Side-chain substitutions in an antibody Fv directed at a Rieske domain protein

The starting design was an antibody Fv whose heavy chain (HC) and light chain (LC) lay across loops and strands of a Rieske domain-containing protein from Cytophagales. All structures and binding effects described here are model predictions, and experiments might show otherwise. Residues are numbered sequentially along each chain, and those without an HC or LC label belong to the target.

Target sequence: MDRKQFIKACGISCLGLSTATFSLSGCASVYSVQGSVSDKTISFPKESFFETKKSGEKIARQVVVVNVDNLKFPVAVYDDGNDKYTAVWLKCSHQGNEVSVHGDSLSCSAHGSAYDRSGKVTKGPAKEDLRKFNVRSDETTIFIQLA

Starting design: VH: EVQLQQSGPELVQPGASVKISCKTSGYINTLGYMHWVKQSHGKSLEWIGGIKILIGTTSYKQSFKDKATLTVDKSSSTAYMELNSLTSEDSAVYYCATAKLAYWGQGTLVTVSA VL: DILLTQSPAILSVSPGERVSFSCRASQSVEQYLHWFQQRINGSPRLLIEYFTFLASGIPSRFSGSGSGTDFTLTINSVESEDIADYYCQQLYSKDRTFGSGTKLEIK

This is the structural model for those sequences.
């Protein structure tokens, strides 16, 4: 892991030398996956919402960031429970900068706009909600509909 | 192909508890949820709650939070719902369902009689 | 709770006719609306997920449309096997409310 990739994964608040902190509870990195695109649909594994600990214990993630080669900004996908998901495009509605994921909140560092996990504006200067995509799943795969 | 087999009908007295089983046969998807649904005679469906099969995390409709308890035994591929403190208003058919409500059990009739 | 009002309570049509079922939400549920069929003495069957997507194995004569608060299930040519009760369900709130249902009868 190079220094630039480490800083992005850990977020802007985690500038120390403690590598254990940024990888675990102290500097929570957002899990990301590469999405596959076919017919204006992004797909990624449902298993992305689970982390297997060294003990073999599985724990659930609340959010996964999906990177797509032909999409300028990634998509945050939240697990809302009971087979429901919310997909939010991480393009700021104010001036189109990338939005960062911080647990259940989303923020744009350019001018301080903020959004909740459903993409709804919670703090200006943005006045419009983030774009959302329809999300479906089957037994193994999450599907994000771009059109 | 998933098949869900529920336990048979229950006739119980007011104040008692009942535990309904839902056994999965065929391919099981542990990445999803088992849902439970109530249907009183001649009425609509009512979602009770769900349990995330892999990790046992539960979520309930608020009105059922103190009425129903959901569990899963992964070793036997069986989900359970326990209903406590039964009244005549709990008389209904209860369904288990999985795969985003695409596969349903046959239903279990619970009758609470004085 | 989000209330789902289905109307009418009973639809009576001839075979081959087009029929539409209405589901109206008390507030926007966005895309989070499913449709179910329940034949007499049967378990519920998922027809439409996310207001417009046909579930696996469902005949193409079924379709869903709508937005926000007003949703429609359509059967473009009713067959005798379609005699059933039809329910909508919202997934927007944690209560995951079902509608009151519409019974389809064949004349």
């Amino acid at each position: 892991m190079d220094r630039k990739q480490f800083i992005k994964a850990c977020g802007i608040s985690c500038l120390g030398l403690s590598t254990a902190t940024f990888s675990l509870s102290g500097c929570a990195s957002v899990y990301s996956v590469q999405g596959s695109v076919s017919d204006k649909t992004i797909s990624f594994p449902k298993e992305s919402f689970f982390e297997t600990k060294k003990s073999g214990e599985k724990i659930a993630r609340q959010v996964v960031v999906v990177n797509v080669d032909n999409l300028k900004f990634p998509v945050a996908v939240y697990d809302d429970g009971n087979d429901k998901y919310t997909a939010v495009w991480l393009k700021c509605s104010h001036q189109g900068n990338e939005v960062s994921v911080h647990g259940d909140s989303l923020s744009c560092s350019a001018h301080g706009s903020a959004y909740d996990r459903s993409g709804k504006v919670t703090k200006g200067p943005a006045k419009e909600d983030l774009r959302k995509f329809n999300v479906r799943s089957d037994e193994t795969t999450i599907f994000i509909q771009l059109a | 192909e998933v098949q869900l087999q529920q336990s048979g009908p229950e006739l119980v007295q007011p104040g008692a508890s009942v535990k309904i089983s839902c056994k999965t046969s065929g391919y099981i998807n542990t990445l999803g949820y088992m849902h439970w649904v109530k249907q009183s005679h001649g009425k609509s469906l009512e979602w009770i709650g769900g349990i995330k099969i892999l990790i046992g995390t539960t979520s309930y409709k608020q009105s059922f939070k103190d009425k129903a308890t959901l569990t899963v035994d992964k070793s036997s591929s069986t989900a359970y719902m326990e209903l406590n403190s039964l009244t005549s208003e709990d008389s209904a058919v209860y369904y288990c369902a999985t795969a985003k409500l695409a596969y349903w059990g046959q239903g279990t009739l619970v009758t609470v009689s004085a | 709770d989000i209330l789902l009002t289905q109307s009418p309570a009973i639809l009576s049509v001839s075979p081959g006719e087009r029929v539409s079922f209405s589901c109206r939400a008390s507030q926007s549920v966005e895309q989070y609306l499913h449709w179910f069929q329940q034949r007499i003495n049967g378990s519920p069957r998922l027809l439409i997920e996310y207001f417009t997507f046909l579930a696996s194995g469902i005949p193409s004569r079924f379709s869903g449309s709508g937005s926000g608060t007003d949703f429609t299930l359509t059967i473009n040519s009713v067959e005798s096997e379609d005699i059933a009760d039809y329910y909508c369900q919202q997934l927007y709130s944690k209560d995951r409310t079902f509608g009151s249902g519409t019974k389809l009868e064949i004349k």

HC Tyr33, HC His35 and LC Arg96 gathered around the loop bearing Asn82 and Asp83, while HC Leu31 rested on Lys46, Glu47 and Phe50. The LC covered the strands carrying Lys84 and Arg136, and HC Asn29 reached the backbone of Glu139. Each new design was compared with the best so far, called the working design.

The first design had isoleucine in place of HC Leu31, leucine in place of HC His35 and histidine in place of LC Tyr92. HC His35 had hydrogen-bonded to Asp83, and the backbone of LC Tyr92 to Lys84. Introduced together, the substitutions were a predicted setback for binding. No reliable pose emerged. Leucine cannot replace histidine's hydrogen bond, but the loss could not be assigned to any one change.

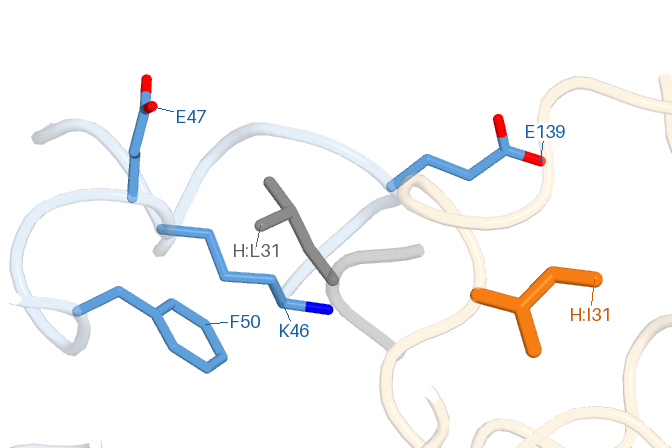
Isoleucine (orange, as for all new side chains) in place of HC Leu31 (gray, as for old ones), laid onto the earlier pose beside target Lys46, Glu47, Phe50 and Glu139 (blue). These views use one predicted model apiece and draw its polar contacts as dashes; the text follows the consensus of the predictions, so the two can differ.

The next design put tyrosine in place of HC Lys100, which had touched Asp83 and bonded to the Ser137 backbone, and leucine in place of LC Gln31, which had bonded to Asn134. This variant was predicted to be a worse binder than the working design. Its placement was uncertain. Removing either a positive charge near acidic residues or a hydrogen-bonding amide could have been responsible.

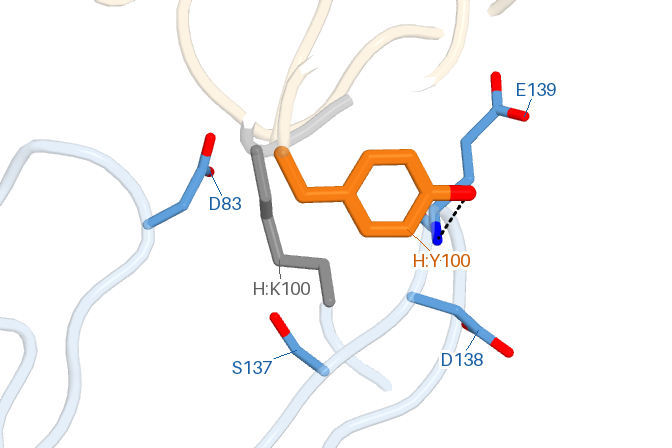
Tyrosine in place of HC Lys100, with Asp83, Ser137, Asp138 and Glu139.

Arginine was then tried in place of LC Tyr50, which had lain against Arg136 and bonded to the Asp83 backbone. The expectation from modelling was that it weakened binding. The complex had no dependable pose, possibly because the new positive charge was repelled by Arg136.

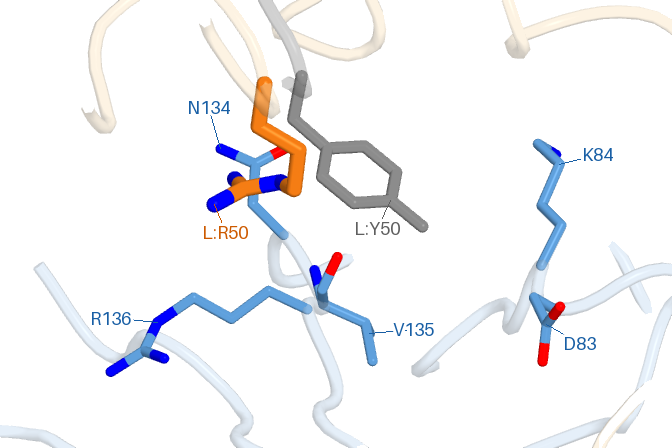
Arginine in place of LC Tyr50, with Asp83, Lys84, Asn134, Val135 and Arg136.

Asparagine in place of the same LC Tyr50 was paired with isoleucine in place of HC Leu31, the residue on the Phe50 patch. The pair was computed to be neutral for binding. HC Ile31 kept Lys46 and Phe50, while LC Asn50 bonded to Asn134 and the Val135 backbone. These new bonds may have compensated for the missing ring.

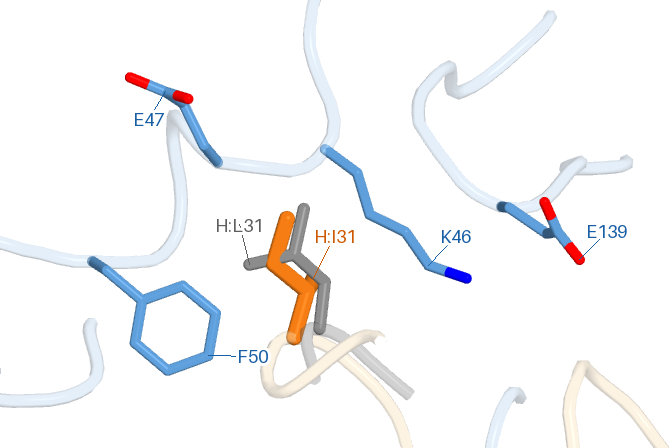
Isoleucine in place of HC Leu31, with Lys46, Glu47, Phe50 and Glu139.

Phenylalanine was next put in place of LC Tyr92, which had bonded to Lys84 through its backbone. The variant was modelled to be about as good a binder as the working design. The bond survived, as it required no hydroxyl group.

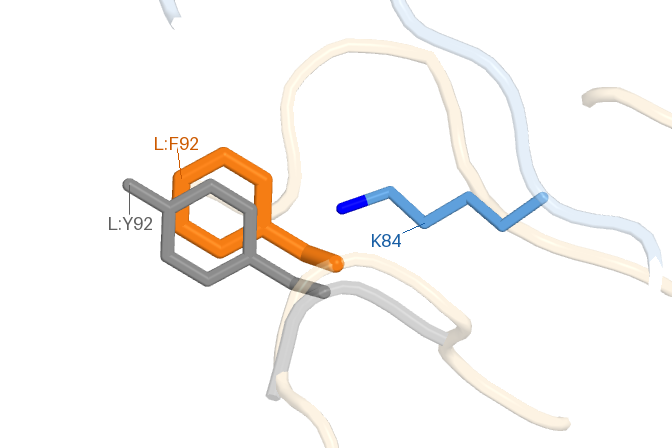
Phenylalanine in place of LC Tyr92, with Lys84.

Another design had tyrosine in place of LC Phe53, a neighbor of Arg136 and Gln145. The prediction was that this left binding essentially unchanged. The ring stayed on Arg136 but left Gln145, and the added hydroxyl apparently offered little.

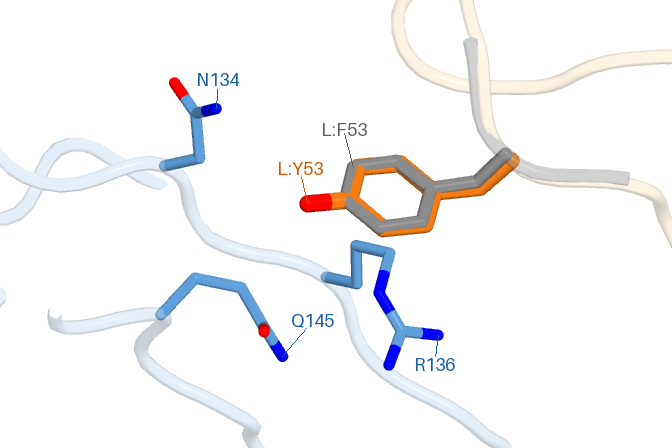
Tyrosine in place of LC Phe53, with Asn134, Arg136 and Gln145.

Asparagine was tried in place of LC Tyr32, which had pressed against Lys84 and bonded to the Tyr85 backbone. In this binder it was a predicted setback. LC Asn32 only grazed Lys84 and lacked the bond, probably being too short to do either job of the tyrosine.

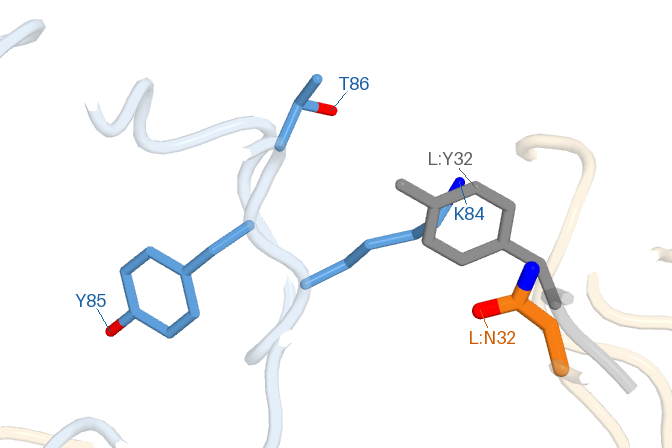
Asparagine in place of LC Tyr32, with Lys84, Tyr85 and Thr86.

Still on the starting design, arginine was put in place of HC Lys100, the residue beside Asp83 and Ser137. This variant was predicted to be a better binder and became the working design. HC Arg100 kept the lysine's contacts, reached Asp138 and formed a salt bridge with Glu139. Its longer, broader cationic group likely suited this acidic loop.

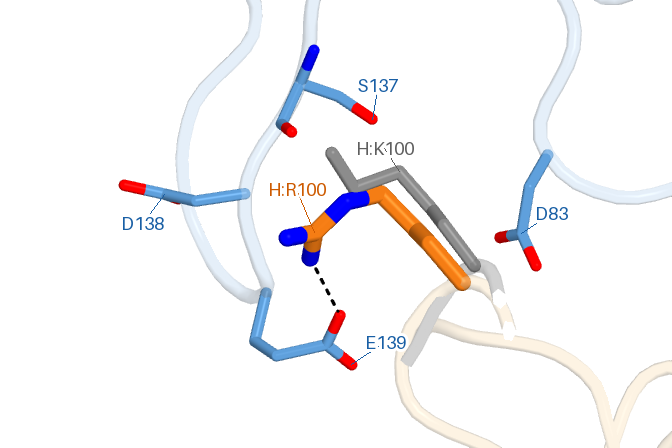
Arginine in place of HC Lys100, with Asp83, Ser137, Asp138 and Glu139.

The following design combined isoleucine in place of HC Thr57, isoleucine in place of LC Tyr50 and valine in place of LC Phe53. The threonine had made no lasting contact, and both rings had rested on Arg136. Modelling suggested that binding stayed about the same. HC Ile57 remained unengaged, LC Ile50 brushed Val135 and Arg136, and LC Val53 lay on Arg136. A salt bridge gained between LC Glu49 and Arg136 may have offset the reduced packing.

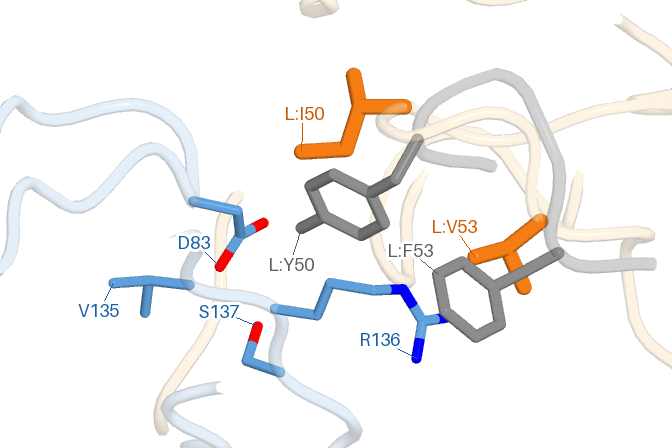
Isoleucine in place of LC Tyr50 and valine in place of LC Phe53, with Asp83, Val135, Arg136 and Ser137.

Glycine in place of HC Ser59, which had bonded to Asn82, was combined with leucine in place of LC Phe53, on Arg136. Together they were a neutral change for predicted binding. LC Leu53 still met Arg136, and the lost bond to Asn82 appeared dispensable.

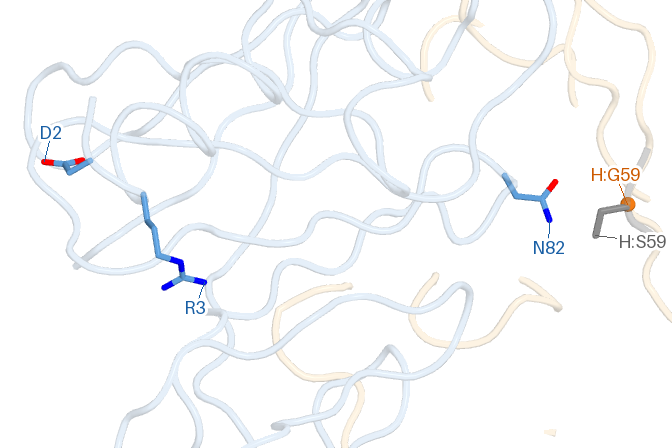
Glycine in place of HC Ser59, with Asp2, Arg3 and Asn82.

Next came asparagine in place of HC Tyr33 and arginine in place of LC Leu91. The tyrosine had covered Gly81 and Asn82 and bonded to the latter's backbone, whereas the leucine had only skimmed Lys84. The variant was computed to bind better and became the working design. HC Asn33 made no persistent contact, and LC Arg91 only brushed Asn82 and Lys84. The pose shifted, however, so that HC Leu31 left Glu47 and Phe50, HC Arg100 packed against Glu139, and LC Gln31 reached Val135. The benefit may have come from this repositioning, though neither substitution was tested alone.

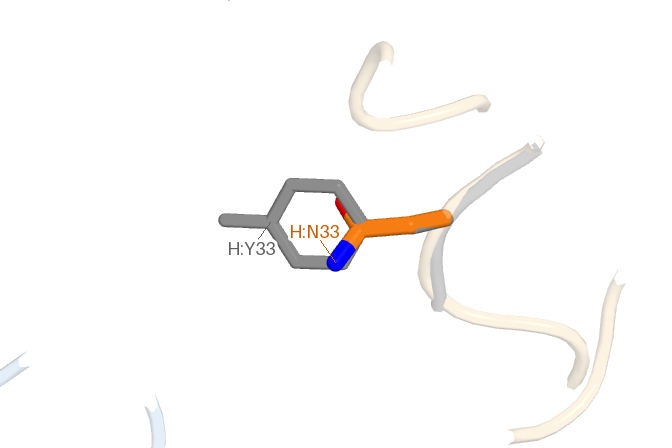
Asparagine in place of HC Tyr33, with the old binder laid onto the new pose and no target residue near enough to draw.

On this background, leucine in place of LC Phe53, then touching Arg136 and Gln145, accompanied isoleucine in place of LC Ser93, which had lightly touched Asn82. The pair was expected to weaken binding. LC Leu53 retained only Arg136, and LC Ile93 found no stable partner. The binder moved, losing the bond from LC Tyr32 to Tyr85 and the packing of HC Arg100 on Glu139. The leucine had been tolerated earlier, which cast suspicion on the isoleucine, although the pose had since changed.

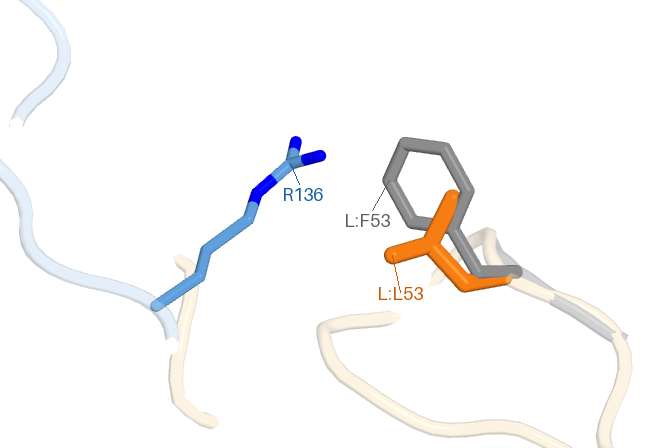
Leucine in place of LC Phe53, with Arg136 and the old binder laid onto the new pose.

Asparagine was then put in place of LC Gln31, which had lain along Asn134 and Val135 and bonded to the Val135 backbone. Introduced alone, it was a setback for modelled binding. LC Asn31 touched only Asn134, and the pose shifted, loosening HC Arg100 against Glu139. Shorter by a methylene group, the amide presumably could not reach the strand backbone.

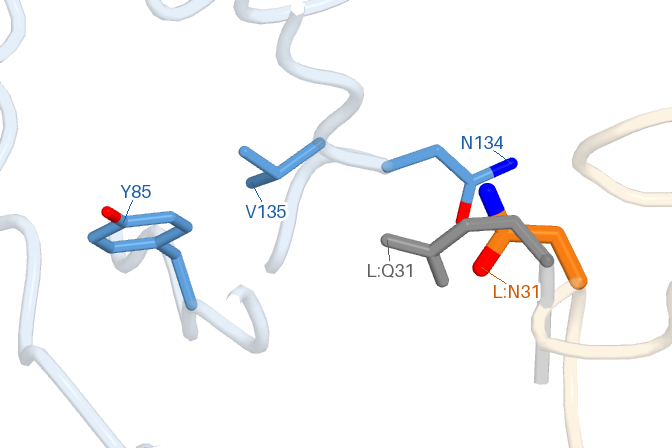
Asparagine in place of LC Gln31, with Tyr85, Asn134 and Val135.

Another design had valine in place of HC Thr30, phenylalanine in place of LC Tyr50 and glycine in place of LC Tyr92. The threonine had grazed Glu139, LC Tyr50 had rested on Arg136 and bonded to the Ser137 backbone, and LC Tyr92 had packed against and bonded to Lys84. This variant was predicted to be a far worse binder than the working design. In a shifted pose, HC Val30 was disengaged, LC Phe50 kept Arg136 without the Ser137 bond, and LC Gly92 kept only its backbone bond. The missing hydroxyl and ring may both have contributed.

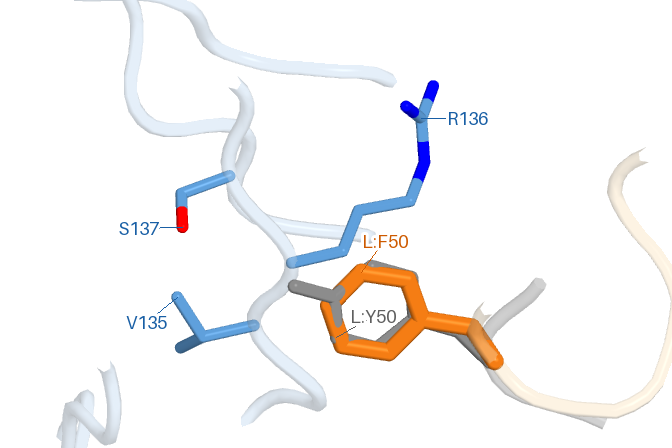
Phenylalanine in place of LC Tyr50, with Val135, Arg136 and Ser137.

Lysine in place of HC Leu31 and serine in place of HC Gly32, both at the fringe of Glu139, were combined with glutamine in place of LC Phe53, which had met Arg136 and Gln145. The prediction was that they strengthened binding, and all were carried forward. HC Ser32 bonded to Glu139, HC Asn29 packed against it, and LC Gln53 stayed on Arg136. HC Lys31 remained peripheral, though its charge may have complemented the loop. The serine's bond was a plausible but unisolated source of the gain.

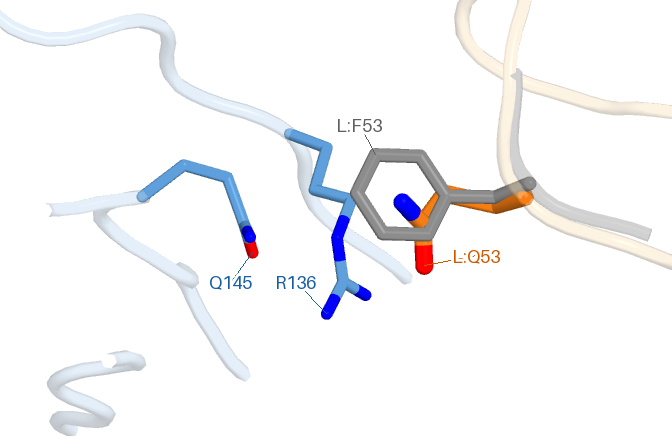
Glutamine in place of LC Phe53, with Arg136 and Gln145.

Leucine was then put in place of HC Thr30, which had no regular contact, and valine in place of HC Lys31, at the edge of Glu139. Together they were a large predicted setback. HC Leu30 found no partner, while HC Val31 settled on Lys46, Glu47 and Phe50, and HC Asn29 and HC Arg100 lost their packing on Glu139. Added hydrophobicity may have drawn the binder back toward its earlier position.

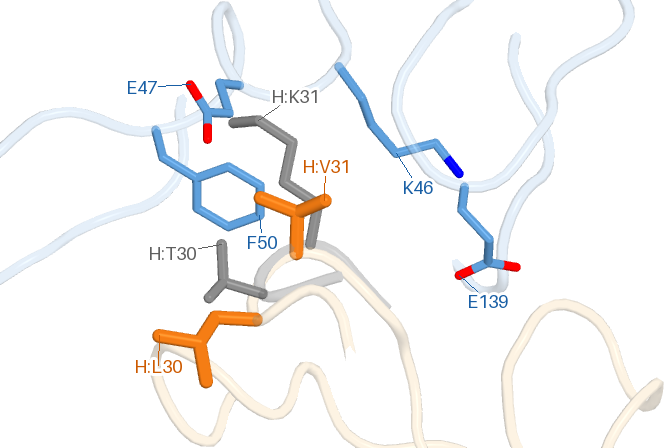
Valine in place of HC Lys31 and leucine in place of HC Thr30, with Lys46, Glu47, Phe50 and Glu139 and the old binder laid onto the new pose.

The best design overall therefore carried HC Lys31, HC Ser32, HC Asn33, HC Arg100, LC Gln53 and LC Arg91. It was predicted to bind far better than the starting design, with a confidently modelled interface.

Final design: VH: EVQLQQSGPELVQPGASVKISCKTSGYINTKSNMHWVKQSHGKSLEWIGGIKILIGTTSYKQSFKDKATLTVDKSSSTAYMELNSLTSEDSAVYYCATARLAYWGQGTLVTVSA VL: DILLTQSPAILSVSPGERVSFSCRASQSVEQYLHWFQQRINGSPRLLIEYFTQLASGIPSRFSGSGSGTDFTLTINSVESEDIADYYCQQRYSKDRTFGSGTKLEIK

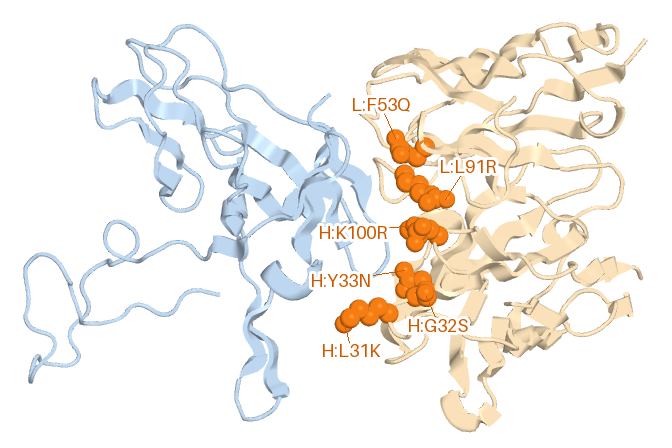
The whole final complex, with the target pale blue, the binder pale orange and side chains differing from the start as orange spheres.

For this target, the predictions favored surrounding Glu139 with cationic and polar groups, chiefly arginine at HC 100, supported by serine at HC 32 and asparagine at HC 29. On the strands, they favored glutamine at LC 31 to reach the Val135 backbone and tyrosine at LC 32 to cover Lys84 and bond to Tyr85. The final pose also used tyrosines at LC 50, against Arg136 and Ser137, and LC 92, against Lys84, although both accepted some replacements in earlier poses. LC 53 was permissive, and contacts with Asn82 appeared less important. The predictions argued against shortening LC 31 or LC 32, placing arginine at LC 50 beside Arg136, and making HC 30 and HC 31 jointly hydrophobic, which traded packing on Glu139 for the Phe50 patch.